A binder for this site on the copper(I)-binding protein of Tranquillimonas rosea faces a mixed surface. Hydrophobic and small polar side chains share the exposed face of a set of strands, while the surrounding loops are rich in aspartate. The problem is to cover the nonpolar groups without stranding polar ones away from water.

The target sequence is: MRPTPLALAALLAAAPVAAQEFDDAYEVIGTLELTLGGEDHTLYALNDTERDRAYVTAQDSAGFTIVTISAVAEDDGRPARPFATLLATLEDGAVADGTVSVDWRTEDRVLMANSDSGAPADVTDFSRGDDGAITLSFSGEMQPMESGDDMDASPIEGGTPVAVEGTFTGTLPQ

We start from a helical minibinder of 76 residues: GMSLEEKIELLRSLYKEAVKSAPKPKILTAYYNVVVSSLRDGKVDRILVRAAIRELRASGNSEIKDDIDKFAKLYQ

Predicted complex (target, then binder):
Amino acid sequence: MRPTPLALAALLAAAPVAAQEFDDAYEVIGTLELTLGGEDHTLYALNDTERDRAYVTAQDSAGFTIVTISAVAEDDGRPARPFATLLATLEDGAVADGTVSVDWRTEDRVLMANSDSGAPADVTDFSRGDDGAITLSFSGEMQPMESGDDMDASPIEGGTPVAVEGTFTGTLPQ
Amino acid sequence: GMSLEEKIELLRSLYKEAVKSAPKPKILTAYYNVVVSSLRDGKVDRILVRAAIRELRASGNSEIKDDIDKFAKLYQ
């Protein structure tokens, strides 16, 4: 300690910023940096080459572009919880007001910011480049939800809202 | 169980009623179109299905609520 105070501090500060390593069937095509109640998470959007599935999509319809993003943690080369999903709807090159939805799922918690939870997230930054690169930042409050696999999510009565801030950076599939 | 065409017809009937009172009818239309297309292509995106269901429910039409719930259970 006394003869190596900087070395000990370096050991404590030397926690690697680990690049996640997914199996070769997965390609990382985006990163979601997420802060939930002051806790930071890094999640990954993948291209699953075996299932021909991109975790980032964009589809044009009725004058809108609908962007969907799934982001996952890594465990032993595979997608793992927590899972996050984003939906954003673009009109005229901007995110349409009130259209950012965010879900967060662990084994025992479901958090949402959308119309089922009371309010969607607010966009705080958005850009889309000619090469398909996107940056989407958002903030809001997520509500704890009754857990379940169905499409009928309900807020837990008396649940404590969780502040969310997030930034997705990635590439739309061509 | 419901056939593909029965699922699409149920969704279409829900859309036609919900869009009359939806707070964001253009967005509901956009989501509906993509969900129908994805059902026909066999590549259903659960994020989009959930978004469409939320917009159908936001219409506030109590007469179609049970049928919205029926459609939602197909994708749980």
């Amino acid at each position: 300690m006394r003869p190596t105070p900087l070395a000990l501090a370096a050991l404590l500060a030397a926690a690697p910023v680990a690049a996640q390593e997914f199996d070769d069937a997965y390609e990382v095509i985006g990163t979601l940096e997420l802060t939930l109640g002051g806790e930071d998470h890094t999640l990954y959007a993948l291209n699953d080459t075996e299932r021909d599935r991109a975790y980032v999509t964009a589809q044009d319809s009725a004058g809108f572009t609908i962007v969907t993003i799934s982001a996952v943690a890594e465990d032993d080369g595979r997608p793992a919880r927590p899972f996050a999903t984003l939906l954003a709807t673009l009109e005229d090159g901007a995110v349409a007001d009130g259209t950012v939805s965010v879900d967060w799922r662990t084994e025992d918690r479901v958090l949402m910011a959308n119309s089922d939870s009371g309010a969607p997230a607010d966009v705080t930054d958005f850009s889309r480049g000619d090469d398909g690169a996107i940056t989407l930042s958002f903030s809001g409050e997520m509500q704890p939800m009754e857990s379940g696999d169905d499409m009928d999510a309900s807020p837990i009565e008396g649940g404590t809202p969780v502040a969310v801030e997030g930034t997705f950076t990635g590439t739309l599939p061509q | 169980g419901m056939s593909l065409e029965e699922k699409i017809e149920l969704l279409r009937s829900l859309y036609k009623e919900a869009v009359k009172s939806a707070p964001k009818p253009k967005i509901l239309t956009a989501y509906y179109n993509v969900v129908v297309s994805s059902l026909r292509d066999g590549k259903v995106d659960r994020i989009l299905v959930r978004a469409a269901i939320r917009e159908l429910r936001a219409s506030g039409n109590s007469e179609i609520k049970d049928d919205i719930d029926k459609f939602a259970k197909l994708y749980q």

All structures and binding effects here are computed, with none measured. Each variant is compared with its parent, the best design up to that point. Residues belong to the binder unless identified as the target's.

## Variant 1: A30L

In the prediction, A30L seems strongly unfavorable to binding. In helix 2, A30 lies against target S61 and F64, with its backbone hydrogen-bonded to that serine. Leucine also reaches target I66, but the backbone bond disappears, as does the bond from D45 to target T68. Leucine may be too long for this space, shifting the helix. The parent is retained.

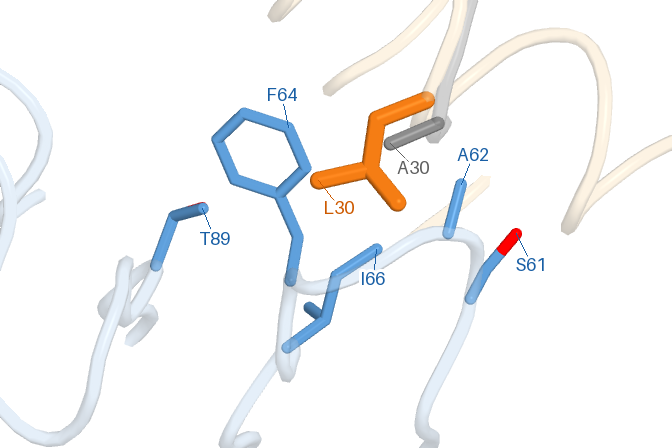
A30L near target S61, F64 and I66, with the old side chain gray, the new one orange and target residues blue. The close-ups each come from a single predicted structure, whose polar contacts are dashed; the text counts only contacts that most of the models share.

## Variant 2: R46F

Introduced into this binder, R46F has no appreciable effect on predicted binding. R46, in helix 3, rests on target M151, whereas phenylalanine finds no steady partner. A hydrophobic ring near a methionine does not guarantee packing, and we keep arginine.

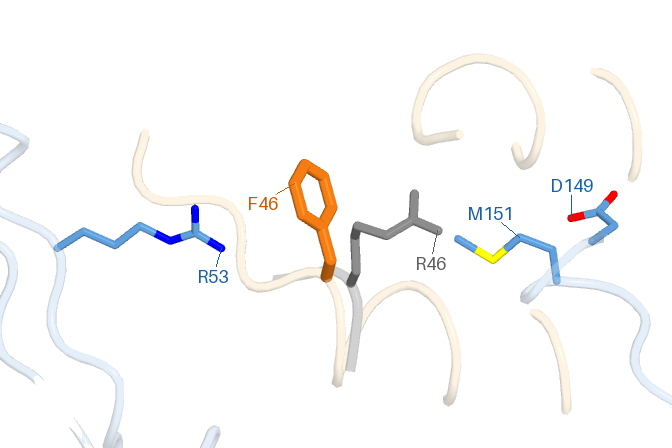
R46F with target R53, D149 and M151.

## Variant 3: R50E

R50E likely leaves the modelled binder neither tighter nor looser. In helix 3, arginine sits near the positive target R105, while glutamate sits near the negative target D103. Both touch target M151. One repulsion may simply replace another, and the parent stands.

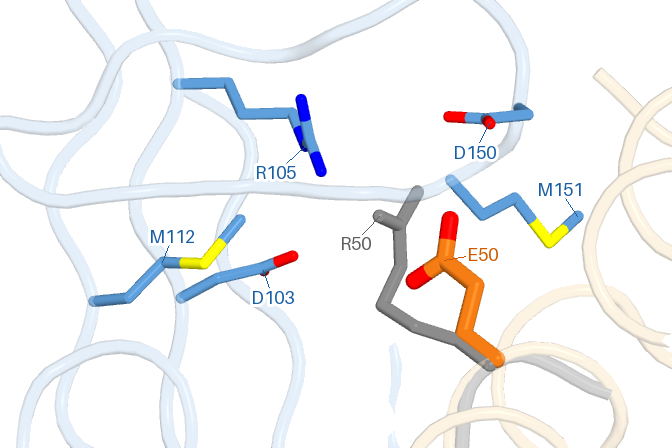
R50E with target D103, R105 and M151.

## Variant 4: D41E

In silico, D41E should not alter affinity. Neither acid makes steady contact with the target from this helix 2 position. A hydrogen bond appears between N33 and target S61 without evident benefit, so D41 stays.

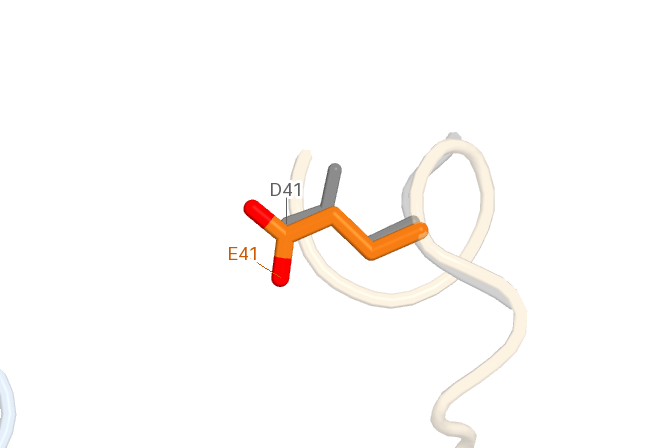
D41E, with no target residue close enough to draw.

## Variant 5: S38N

Against the target, S38N makes for a better predicted binder. Serine in helix 2 has no steady partner, while the longer asparagine just grazes target Q59. Elsewhere, Y31 gains packing against target T89, V34 meets target I66 and N33 bonds to target S61, although L48 leaves target T68. The direct contact is so light that the gain may come from better seating of the whole helix. This variant becomes the parent.

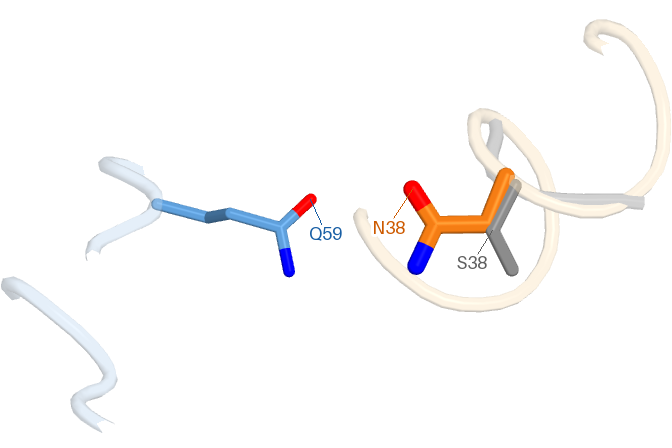
S38N with target Q59.

## Variant 6: I47N

Placed in the new parent, I47N appears unfavorable to computed binding. I47, in helix 3, covers target T68, T85 and L87. Asparagine keeps the contact with target T85 and hydrogen-bonds to target S70, but gives up the rest. An amide must shed water to form such a bond, which probably leaves too little gain to repay the lost packing. We keep isoleucine.

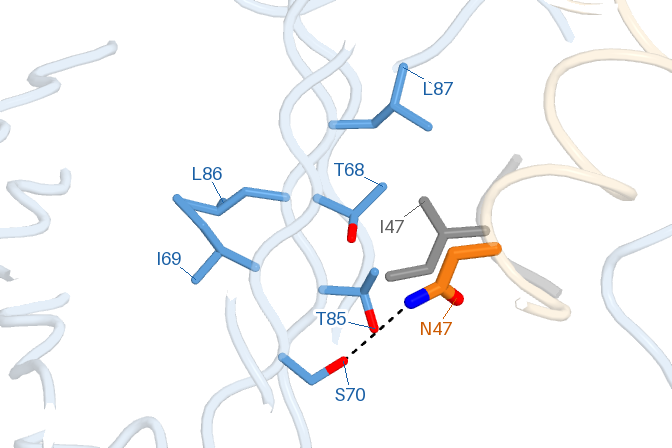
I47N with target T68, S70, T85 and L87.

## Variant 7: K73R

When introduced, K73R is predicted to leave binding as it is. Neither basic side chain engages the target from this position in helix 4, and the substitution is dropped.

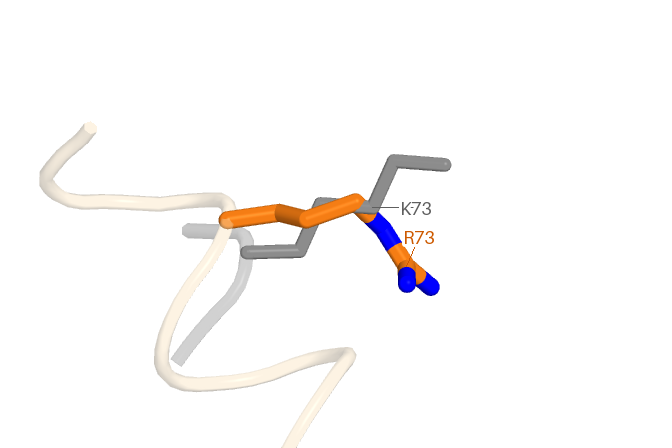
K73R, with no target residue within drawing range.

## Variant 8: A30V

A30V is expected to make the binder neither tighter nor looser than its parent. Valine keeps alanine's contact with target F64 and exchanges target S61 for I66, while N33 loses its bond to that serine. Set beside leucine, this suggests that the space accepts a short branched side chain but not a longer one. Alanine stays.

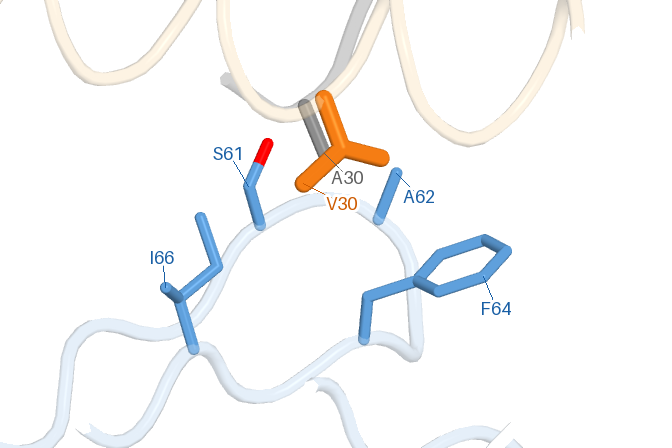
A30V with target S61, F64 and I66.

## Variant 9: D45N

By computation, D45N should raise affinity for the target. D45, in the loop before helix 3, both touches and hydrogen-bonds to target T68. Asparagine retains the bond without the packing, and N38 now bonds to target Q59, though Y31 loses its packing against target T89. A neutral amide generally costs less to withdraw from water than a carboxylate, and it may also suit this acidic target better. The parent is now S38N/D45N.

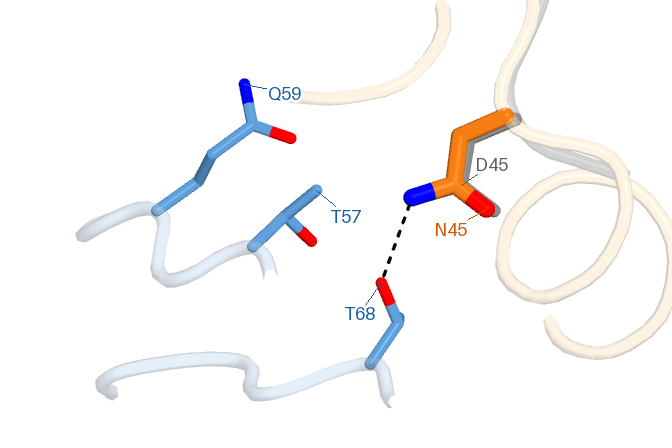
D45N with target T57, Q59 and T68.

## Variant 10: L14I

L14I makes for an essentially unchanged binder in the prediction. Neither isomer has steady target contact from helix 1. Elsewhere, K24 trades its salt bridge with target D97 for a bond to the backbone of target G98. Leucine is retained.

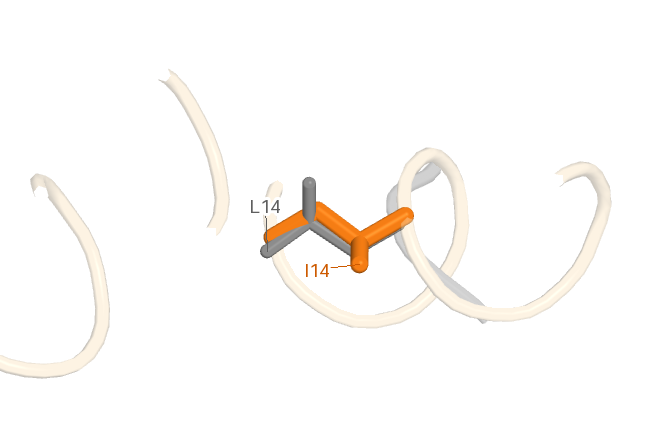
L14I, with no target residue near enough to show.

## Variant 11: K73R

In the S38N/D45N parent, K73R seems inconsequential for modelled binding. As before, neither lysine nor arginine holds a target contact, so the parent stands.

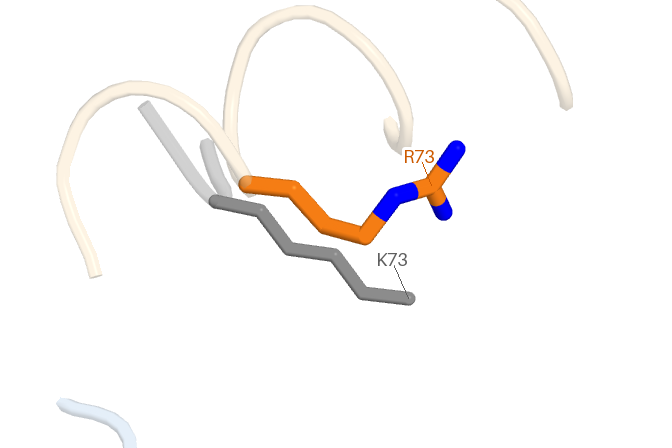
K73R, again with no target residue close enough to draw.

## Variant 12: R54K

Introducing R54K has no clear effect on predicted binding. R54, in helix 3, lies against target N114 and D116. Lysine leaves the asparagine and forms a salt bridge with the aspartate. Water may compete well enough for these charges that pairing them gains little. We keep arginine.

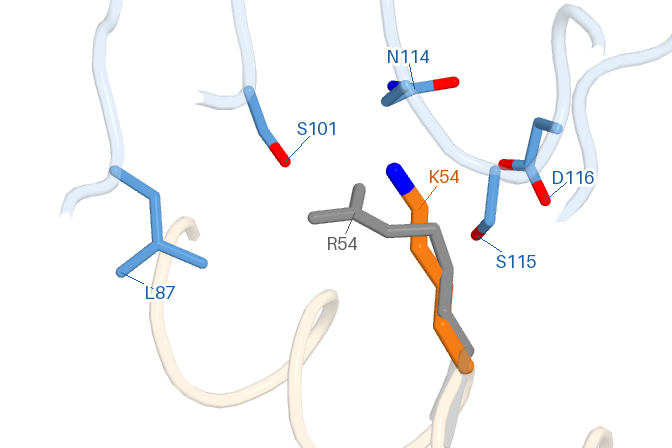
R54K with target N114, S115 and D116.

## Variant 13: R50K

R50K likely leaves computed binding about as tight as the parent's. In this parent, R50 forms salt bridges with target D103 and D150, bonds to the latter's backbone and touches target M151. Lysine keeps the bridge to target D103 and the methionine contact, but merely rests against target D150. Arginine's extra bonds apparently add little, though it stays.

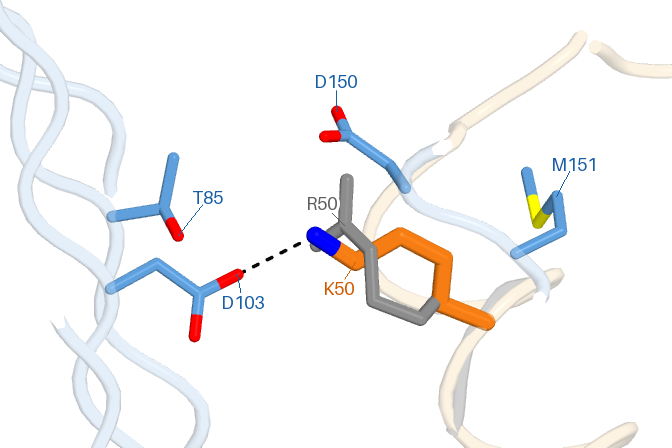
R50K with target D103, D150 and M151.

## Variant 14: R54N

In silico, R54N should leave affinity about the same. A hydrogen bond to target S115 replaces packing against target N114 and D116, and Y31 loses contact with target L87. This target loop seems to accept several polar partners equally well. The parent is unchanged.

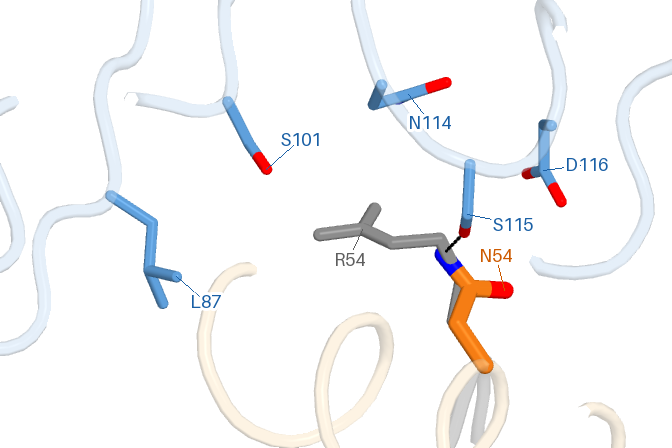
R54N with target N114, S115 and D116.

## Variant 15: N33G

Against the target, N33G makes for an equivalent predicted binder. Glycine in helix 2 gives up asparagine's hydrogen bond to target S61 and only brushes that residue. The A30 backbone bonds to the serine instead, which may compensate. N33 is kept.

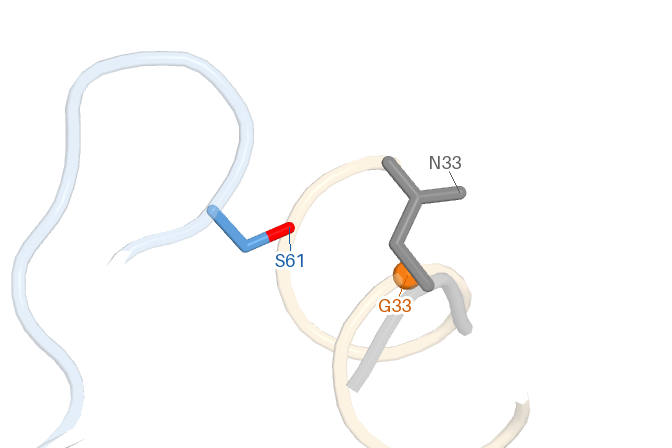
N33G with target S61.

## Variant 16: R46Q

It seems that R46Q matters little for predicted binding. R46 here pairs with target D150 and lies on target M151, whereas glutamine only skims the methionine. R50 also loses its salt bridges, while R57 gains a bond to the backbone of target D150. The contacts do not fully explain why these losses are tolerated. The substitution is set aside.

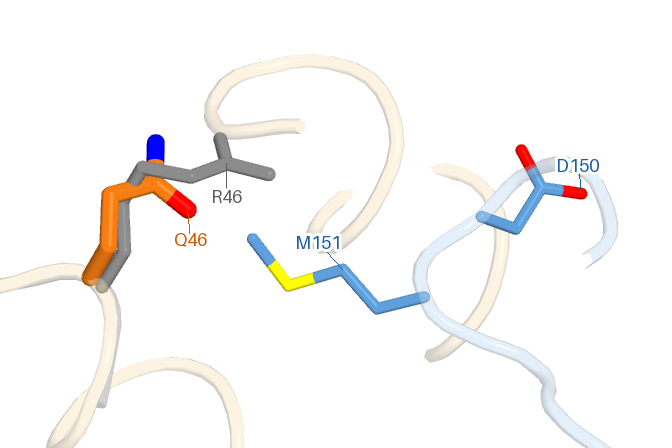
R46Q with target D150 and M151.

## Variant 17: R50E

When introduced into the present parent, R50E has no appreciable effect on computed binding. Glutamate still touches target M151, but loses arginine's bridges to target D103 and D150 and places a like charge beside the former. R46 and R57 lose their salt bridges too. The contacts alone would suggest a penalty, so this charged network may contribute less than it appears to. The parent stands.

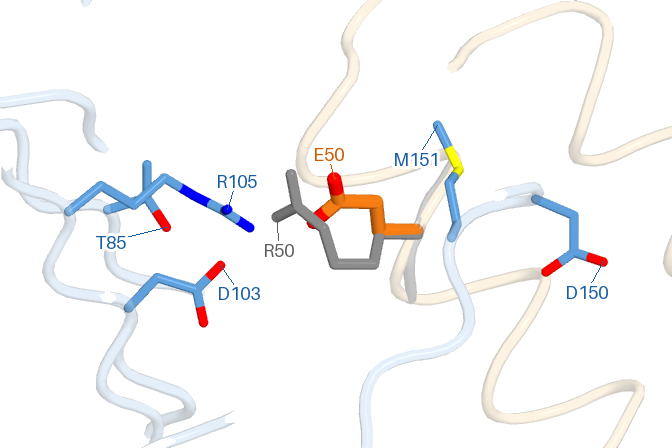
R50E with target D103, R105, D150 and M151.

## What the target wants

The best design overall is S38N/D45N, predicted to bind better than the start and modelled with a confident interface: GMSLEEKIELLRSLYKEAVKSAPKPKILTAYYNVVVSNLRDGKVNRILVRAAIRELRASGNSEIKDDIDKFAKLYQ

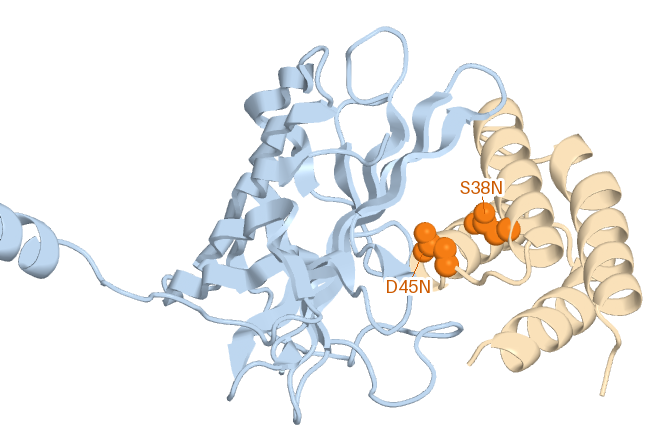
The final complex, with the target pale blue, the binder pale orange and the side chains changed by S38N/D45N as orange spheres.

The predictions favor nonpolar cover for the target's strands. K26, I27 and A30 lie against target F64, while Y31, V34 and L48 meet target I66. Helix 3 and Y75 surround target M151. Most of these positions are never varied, so their roles rest on the modelled structure. The substitutions themselves favor a hydrophobic side chain at 47, over target T68 and T85, and a small one at 30, either alanine or valine.

Beside this packing, the predictions favor neutral amides at 38 and 45, where they hydrogen-bond to target Q59 and T68. Positions 46, 50 and 54, facing the acidic loops, tolerate every replacement tried, and making or breaking their salt bridges changes little. The choices to avoid, by these predictions, are a side chain as long as leucine at 30, trading the packing at 47 for a hydrogen bond, and an aspartate at 45 where an amide can serve.